Scientist: How does an antibody hold a largely helical surface where charged side chains sit right beside greasy ones? That is the problem posed by this site on a DUF2795 domain-containing protein from Methanosarcina.

The target sequence is: METESKSRFIRELPVEIQKILNNIAYPVNRNDIIGQARKSGAIPDILRGLGMLSDRQYNSAEDVAEELHIIYMGVPA

The starting antibody Fv is: VH: QVQLQQWGAGLLKPSETLSLTCAVYGGSLSNAFSSWIRQPPGKGLEWIGEILGEDTIYYNPSLKSRVTMSVDTSKNQFSLKVSSVTAADTAVYFCARDKDEPDDTDVWGKGTTVTVSS VL: QSVLTQPPSASGTPGQRVSISCSGSSSNIESGYVWWYQQLPGTAPKLLIFLNNHRPSGVPDRFSGSKSGTSASLAISGLRSEDEADYYCAAWDRSGSETVFGTGTKVTVL

Modelled complex:
């Protein structure tokens, strides 16, 4: 089996966020992500973090996680 | 630009119900947190609760039994009720709305001074 | 009832750097986001820092935030007289399902 060296940003997020992102029905925009996460029981600080996403179409959990990883890993102020 | 205007009765007697309303101008209540925060005279901030949309509500556990928050989407308003008030509920009450876009700031009302007589 | 602990005061002269600590726990600061608010005298609080270290548009870059473990810090470099205010940290606490504010720090410019 060929070894894949691609980074998996979703695995670096808190497990609760991983579960939420994997439970979303893609494709979605930012407001859809927030809405579906809310219905899945996401707590407010997760929902506020999702609100920091760019307002674009997301096609997968990893697509969301790439942007969230930047937010969670401390984009400099 | 989003702006908040808040109103309600400022002087209450013990056991009465505090009722405050906050109107949102230039923005929607959907998909943004709307919050109530209070500040007793000379003291720090205390979160009362927040609501996302119409049906996801979180309350301060120490106040939960006395607090009700609601939304009127037809008027673009959200409201706070605190039952059975005492002097400990004397404070400035703020409504606030989370930012709409990543690089925006949040928005706060000017505050409503509520005094509960002893 | 969770609380975030801040020093009650901090001071500096114009041009100095002032830092404000915010001590929390694994159920709030460590596992989540930290927000900072500035409250000028007689006014409503204003968001200064969100998501640990992000600034809203219009907040000068001399304000910076950081987080490590169960603690967070706000730094004000190049201190100015207009920075004289109360500063509050805030975080979501998972154990109580609530937003908790810090105890507040009064910054005085000498």
């Amino acid at each position: 089996m060929e070894t894949e060296s691609k980074s998996r940003f979703i695995r670096e997020l808190p497990v609760e966020i991983q579960k939420i992102l994997n439970n979303i029905a893609y494709p979605v925009n930012r407001n859809d992500i927030i809405g579906q996460a809310r219905k899945s029981g996401a707590i407010p600080d997760i929902l506020r973090g999702l609100g920091m996403l760019s307002d674009r179409q997301y096609n997968s959990a990893e697509d969301v996680a790439e942007e969230l990883h930047i937010i969670y890993m401390g984009v400099p102020a | 630009q989003v702006q908040l205007q808040q109103w309600g009765a400022g002087l209450l007697k013990p056991s009465e119900t505090l009722s405050l309303t906050c109107a949102v101008y230039g923005g929607s209540l959907s998909n943004a947190f709307s919050s109530w925060i209070r500040q007793p005279p000379g003291k720090g901030l205390e979160w009362i609760g927040e609501i996302l949309g119409e049906d996801t509500i979180y309350y301060n556990p120490s106040l939960k039994s006395r607090v009700t928050m609601s939304v009127d989407t037809s008027k673009n308003q959200f409201s706070l009720k605190v039952s059975s008030v005492t002097a400990a509920d004397t404070a400035v009450y703020f409504c606030a709305r989370d930012k709409d876009e990543p690089d925006d700031t949040d928005v706060w009302g000017k505050g409503t001074t509520v005094t509960v007589s002893s | 009832q969770s609380v975030l602990t801040q020093p009650p005061s901090a001071s500096g002269t114009p041009g100095q750097r002032v830092s404000i600590s915010c001590s929390g726990s694994s159920s709030n600061i460590e596992s989540g986001y930290v927000w900072w608010y500035q409250q000028l005298p007689g006014t409503a609080p204003k968001l200064l820092i969100f998501l640990n270290n992000h600034r809203p548009s219009g907040v000068p870059d001399r304000f910076s935030g950081s987080k490590s473990g169960t603690s967070a810090s706000l730094a004000i470099s190049g201190l100015r007289s207009e920075d004289e205010a109360d500063y509050y940290c805030a975080a979501w606490d998972r154990s109580g399902s609530e937003t908790v504010f810090g105890t507040g720090t009064k910054v005085t410019v000498l």

Numbering runs sequentially along each chain, and I call the binder's residues heavy or light.

Colleague: Every structure and outcome here is computed by a predictive model, with nothing measured in a lab. Each round mutates the best design so far and is ranked against it.

Scientist: Round one combines heavy Y58H, heavy D98R and light F50L. Heavy Y58 rests on target P44, heavy D98 forms a salt bridge with target R48, and light F50, in the framework, lies against target M52. How would these change engagement?

Colleague: They weaken predicted engagement, so we keep the starting design. No reliable pose emerges. An arginine replacing an acid may repel target R48, but any of the three mutations could contribute.

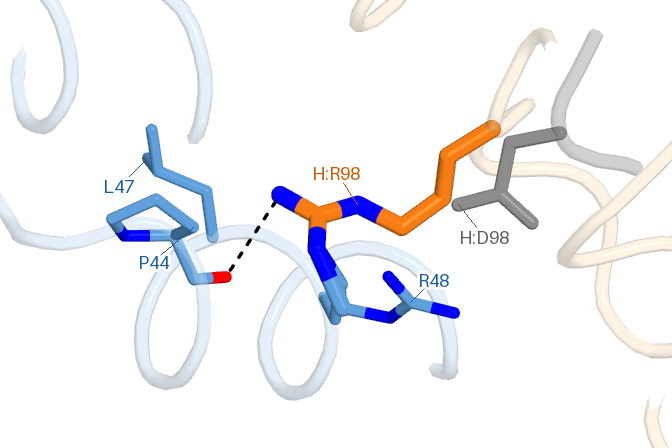
Heavy D98R, with the old side chain in gray, the new one in orange, and target P44, L47 and R48 in blue. Each close-up shows one of several predicted models, with close polar atoms joined by dashes; the text counts only contacts that most of the models share.

Scientist: Round two is heavy Y58V, replacing the CDR-H2 ring that rests on target P44. How's binding affected?

Colleague: It isn't, really, in the prediction, and tyrosine stays. Valine finds no lasting contact. Heavy N31 and T56 lose their packing on target N31 and R38, while light R94 gains a salt bridge to target D45. The ring seems dispensable.

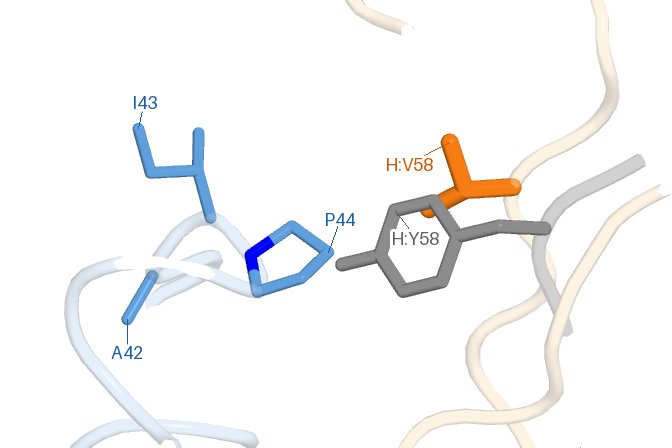
Heavy Y58V, shown with target A42, I43 and P44.

Scientist: Light W92, in CDR-L3, covers target I43, P44 and D45. If we introduced light W92E, should we expect improvement?

Colleague: No, expect a decline, so tryptophan stays. The model cannot place this variant with confidence. Glutamate probably gives up a broad nonpolar surface while bringing negative charge close to target D45.

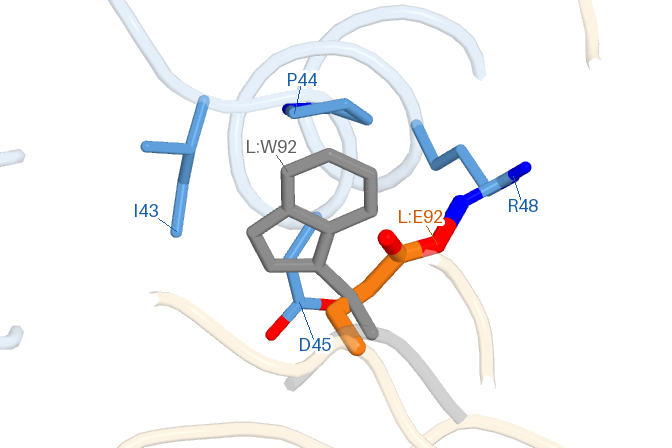
Light W92E, shown with target I43, P44, D45 and R48.

Scientist: Round four combines light Y33H, H54M and R94H. Light Y33 lies against target D45 and Y72, hydrogen bonding to the latter. Light H54 grazes target I71, and light R94 pairs with target E16 and touches I43. Is the set tolerated without loss of affinity?

Colleague: Yes, with predicted affinity about unchanged, though it isn't carried forward. The pose shifts. Light H33 packs against target D45 with a backbone hydrogen bond, light M54 meets target Y72, and light H94 has no steady partner. Heavy E101 loses its salt bridge to target R30, and light W92 leaves target I43 and D45. The new contacts may offset the losses.

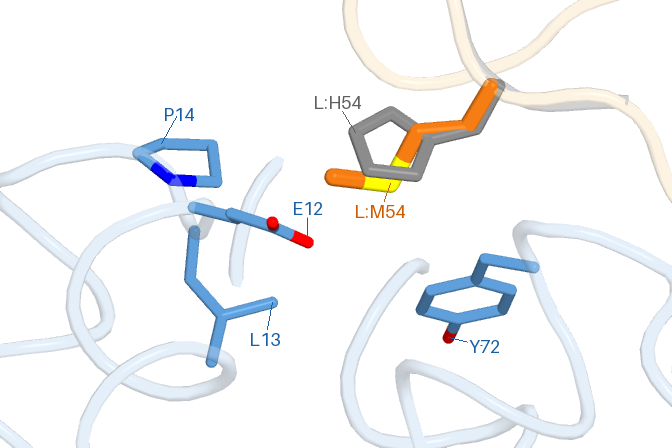
Light H54M with target E12, L13, P14 and Y72, the old binder laid onto the new pose.

Scientist: Light N53, in CDR-L2, only brushes target G74, V75 and P76. If the binder carried light N53H, would binding get stronger?

Colleague: No, modelled binding stays about the same, and we keep asparagine. Light H53 and L51 both meet target Y72, and light H54 hydrogen bonds to its backbone. Light W35 reaches target D45, while heavy T56 loses its packing on target R38. The contacts don't explain why these additions bring no gain.

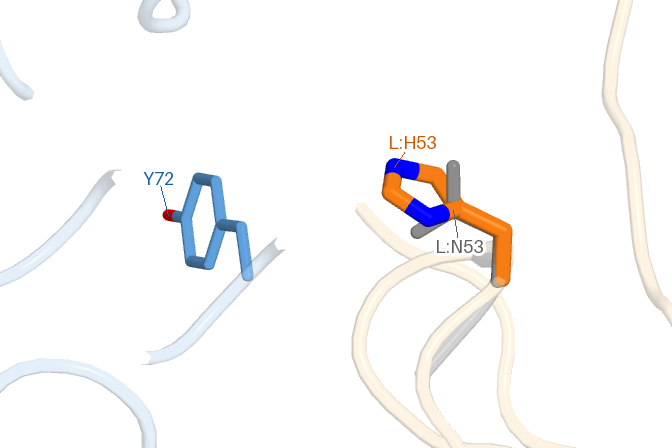
Light N53H with target Y72, the old binder laid onto the new pose.

Scientist: Heavy E50, in CDR-H2, forms a salt bridge with target R48. How would heavy E50G change engagement?

Colleague: It weakens predicted engagement, so glutamate stays. There is no trustworthy pose to inspect, but glycine cannot pair with the arginine's charge, and losing that pairing is the likely cost.

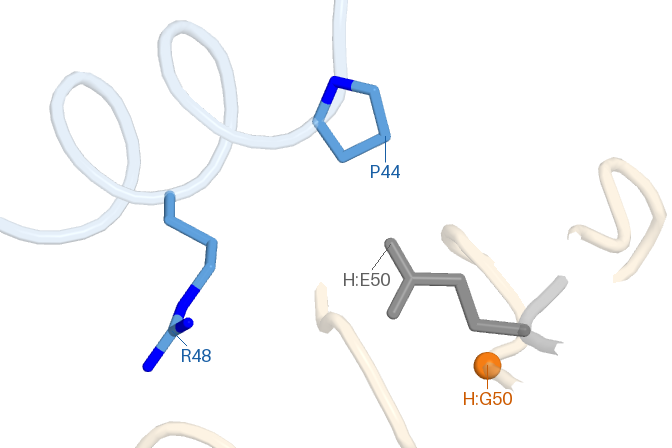
Heavy E50G, shown with target P44 and R48.

Scientist: Round seven brings heavy D55R, light G32K and light L51D. Heavy D55 pairs with target R38, light G32 skims target D45, and light L51 sits against target M52. How's binding affected?

Colleague: Negatively, by prediction, and the set is dropped. The pose is too uncertain to read. Arginine could repel target R38, and aspartate is a poor partner for methionine, but the three effects can't be separated.

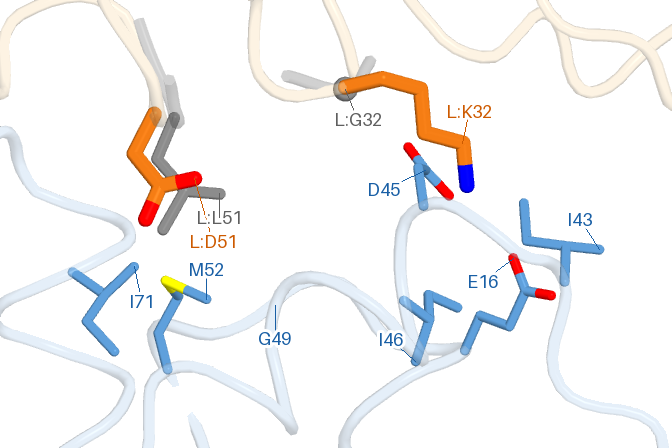
Light L51D and G32K with target residues including D45, G49, M52 and I71, the variant laid onto the earlier design's pose.

Scientist: Light R55, in CDR-L2, has no stable contact with the target. If we introduced light R55H, should we expect improvement?

Colleague: No, expect no meaningful change, so the starting design remains the best so far. Histidine also lacks a partner. The salt bridge from heavy E101 to target R30 and the hydrogen bond from light Y33 to target Y72 disappear, suggesting that neither is essential.

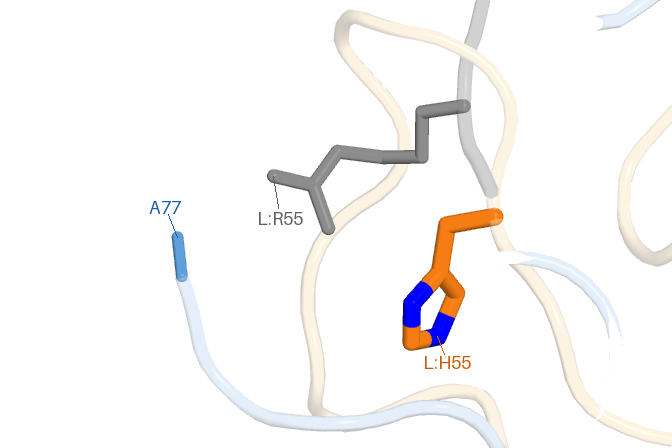
Light R55H, shown with target A77.

Scientist: Round nine is light L51F, at the CDR-L2 leucine touching target M52. Is it tolerated without loss of affinity?

Colleague: Yes, and predicted affinity even improves greatly, making this the best design so far. Phenylalanine spans target R48, G49, M52 and I71, although light Y33 loses its hydrogen bond to target Y72 and light W92 leaves target I43. Glycine leaves a hollow on a helix surface, and the flat ring plausibly fills the one at target G49 better than leucine.

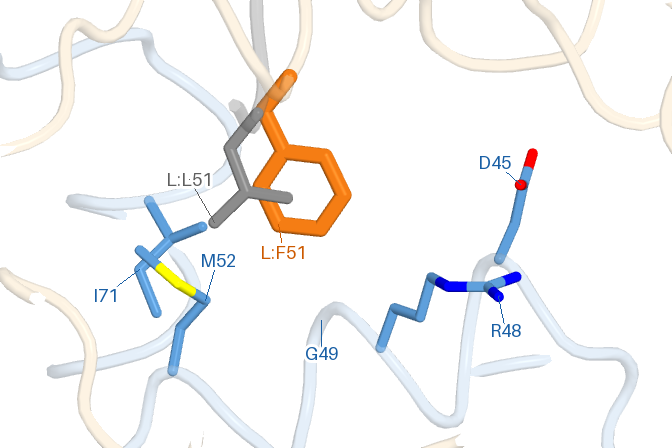
Light L51F, shown with target D45, R48, G49, M52 and I71.

Scientist: Heavy L52, in CDR-H2, leans on target R38. If the binder carried heavy L52Q, would binding get stronger?

Colleague: No, it is predicted to weaken instead, so leucine stays. Glutamine only grazes target R38, P44 and L47, and the pose shifts. Heavy F33 loses target P44 and light F51 loses target M52, though light W35 and W92 pick up target D45 and I43, respectively. A polar amide probably packs less well on the arginine's hydrocarbon stem.

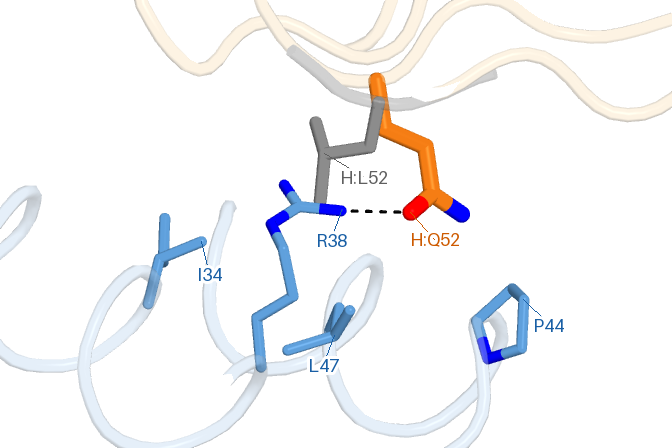
Heavy L52Q, shown with target I34, R38, P44 and L47.

Scientist: Round eleven combines heavy D100P, light F51W and light R94Q. Heavy D100 brushes target R30, light F51 covers the patch around target G49, and light R94 pairs with target E16 and touches I43. How would these change engagement?

Colleague: They weaken computed engagement, and none is kept. In a shifted pose, light W51 contacts target I17, I46, G49, L50 and L68 and hydrogen bonds to the backbone of target D45. Heavy P100 takes over target M52 from heavy P102, light Q94 has no steady partner, and heavy F33 leaves target P44. Heavy R97 and K99 end up near target R30. That crowding of positive charges may hurt, but no single mutation can be blamed.

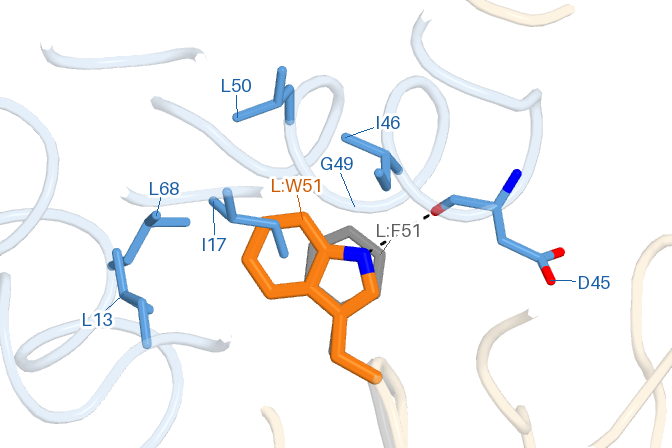
Light F51W with target residues including I17, D45, I46, G49, L50 and L68, the old binder laid onto the new pose.

Scientist: In the best design so far, light H54 of CDR-L2 lies against target G74 and V75. How's binding affected by light H54N?

Colleague: Positively, and by a large predicted margin, so it is carried forward. Asparagine only skims target I71, Y72, M73 and G74. Elsewhere, heavy N31 meets target R30 and hydrogen bonds to the backbone of target G51, and heavy K99 reaches target M52. Heavy E101 loses its bridge to target R30, and light W92 leaves target D45. The smaller side chain may let the binder settle better, though its own contacts don't explain so large a gain.

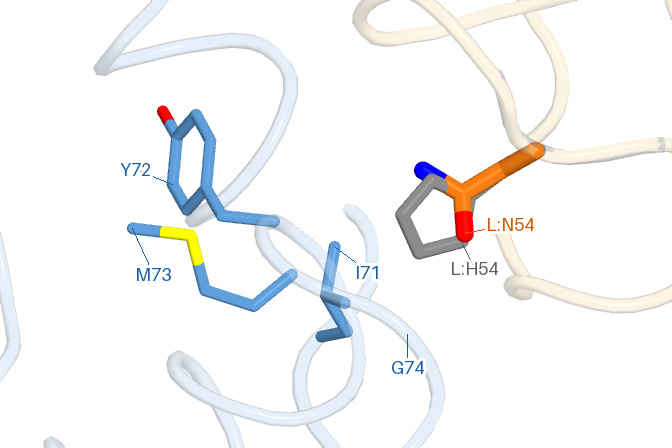
Light H54N with target I71, Y72, M73 and G74, the old binder laid onto the new pose.

Scientist: Heavy E101, in CDR-H3, now just grazes target M52. If we introduced heavy E101S, should we expect improvement?

Colleague: No, expect no meaningful change, and the best design so far stands. Serine grazes the same methionine, and light N54 gains a hydrogen bond to the backbone of target I71. The acid apparently contributes little here.

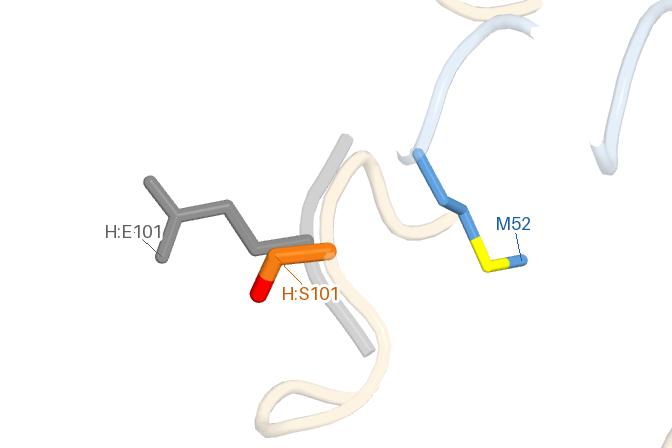
Heavy E101S, shown with target M52.

Scientist: Round fourteen combines heavy K99P, E101S and P102R in CDR-H3. Heavy K99 rests on target M52, heavy E101 brushes it, and heavy P102 touches target M52 and I71. Are these tolerated without loss of affinity?

Colleague: Yes, and predicted affinity even improves, so all three are kept. Heavy P99 holds target M52, heavy S101 still brushes it, and heavy R102 lies along target I70 and I71, hydrogen bonding to the backbone of I70. Proline may stiffen the loop while arginine extends its reach. Serine alone makes little difference, but neither of the others is tested separately.

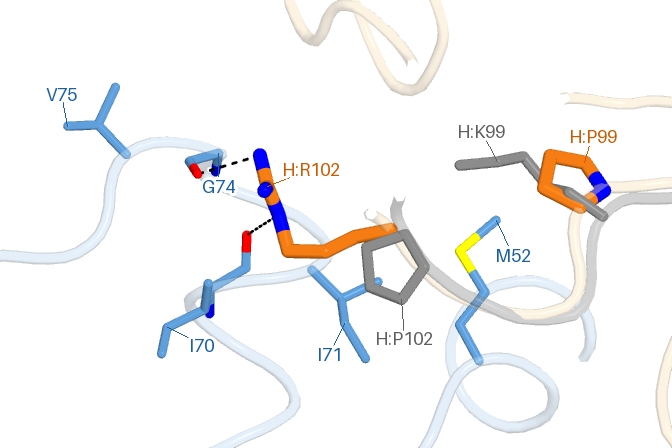
Heavy P102R and K99P, shown with target M52, I70, I71, G74 and V75.

Scientist: Heavy S30, in CDR-H1, makes glancing contact with target N31 and I34. If the binder carried heavy S30T, would binding get stronger?

Colleague: No, computed binding stays about the same, and serine remains. Threonine touches the same residues just as faintly, so its extra methyl group probably finds little to pack against.

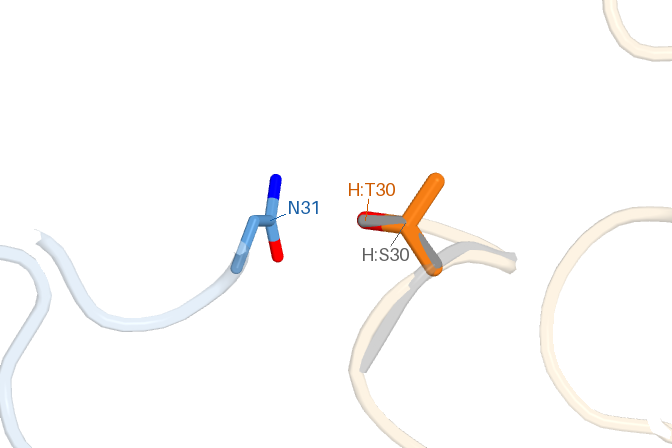
Heavy S30T, shown with target N31.

Scientist: Heavy S101 sits at the edge of target M52. How would heavy S101W change engagement?

Colleague: It weakens predicted engagement, so we keep serine. Tryptophan spreads over target M52, L53 and S54, but heavy R102 loses its packing on target I70 and I71. Heavy N31 trades its hydrogen bond to target G51 for one to target R30, and light N54 gains one to the backbone of target I71. The bulky ring may pull the loop away from more useful contacts.

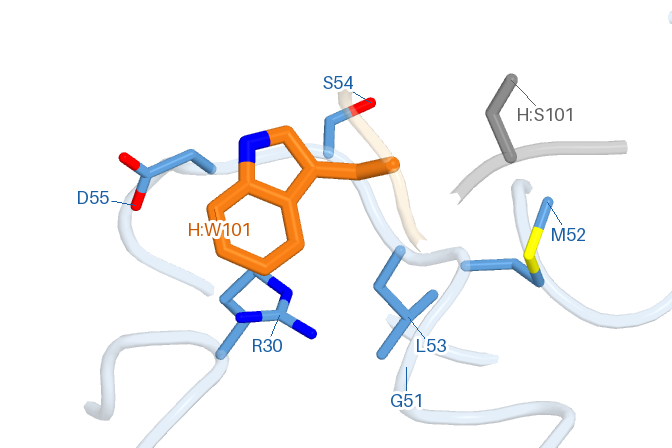
Heavy S101W, shown with target R30, G51, M52, L53, S54 and D55.

Scientist: Heavy E50 still pairs with target R48. How's binding affected by heavy E50R?

Colleague: Very negatively, in the prediction, and glutamate stays. The pose shifts, with the new arginine bridging to target D45. Heavy N31 loses target R30 and G51, and heavy L52 loses its contact with target L47. As with glycine, the likely cost is removing an acid from target R48, here compounded by a like charge.

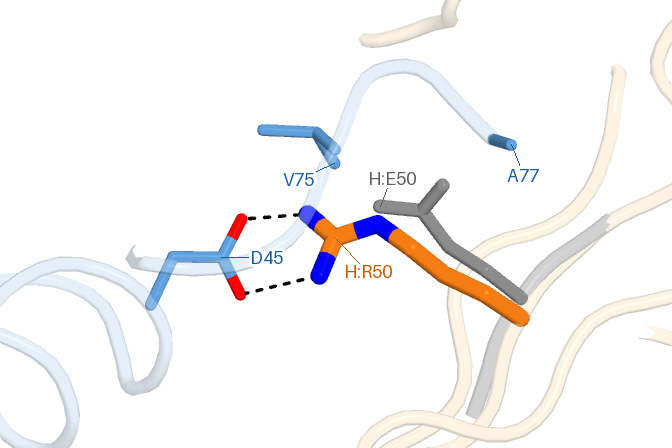
Heavy E50R with target D45, V75 and A77, the old binder laid onto the new pose.

Scientist: Which variant ranks highest overall?

Colleague: The one from round fourteen, carrying light L51F and H54N with heavy K99P, E101S and P102R. It ranks far above the start, and its interface is predicted with confidence.

Its sequence is: VH: QVQLQQWGAGLLKPSETLSLTCAVYGGSLSNAFSSWIRQPPGKGLEWIGEILGEDTIYYNPSLKSRVTMSVDTSKNQFSLKVSSVTAADTAVYFCARDPDSRDDTDVWGKGTTVTVSS VL: QSVLTQPPSASGTPGQRVSISCSGSSSNIESGYVWWYQQLPGTAPKLLIFFNNNRPSGVPDRFSGSKSGTSASLAISGLRSEDEADYYCAAWDRSGSETVFGTGTKVTVL

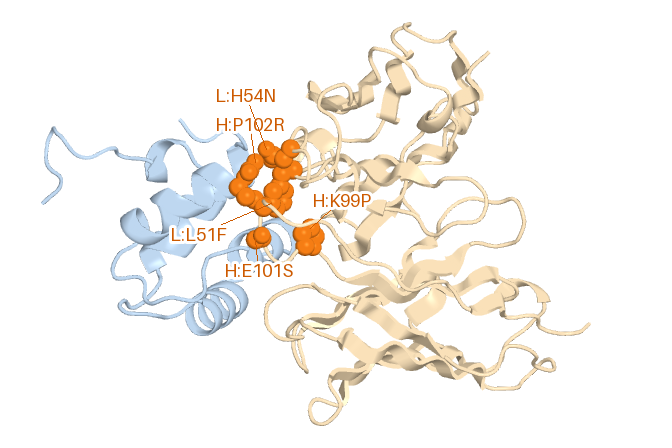
The whole final complex, with the target pale blue, the binder pale orange, and side chains that differ from the start as orange spheres.

Scientist: So what does this target want from a binder?

Colleague: The predictions favor surrounding target R48 with acids at heavy 50 and 98 and aromatic rings at heavy 33 and light 35. Of these, heavy E50 has the most direct support. They also favor phenylalanine at light 51 over target G49 and M52, tryptophan at light 92 over target I43 and P44, and nonpolar leucine at heavy 52.

Near the target's C-terminus, they favor asparagine at light 54, which in the final model hydrogen bonds to the backbone of target Y72 and G74. In CDR-H3, heavy P99, S101 and R102 are favored as a set, spanning target M52, I70 and I71. Heavy 30 and 58 and light 53 and 55 tolerate the substitutions tried.

The predictions argue against removing or reversing the charge at heavy 50, putting an acid at light 92, placing a polar amide at heavy 52, or adding a bulky ring at heavy 101. A larger side chain is worth judging by the contacts it displaces as well as those it makes.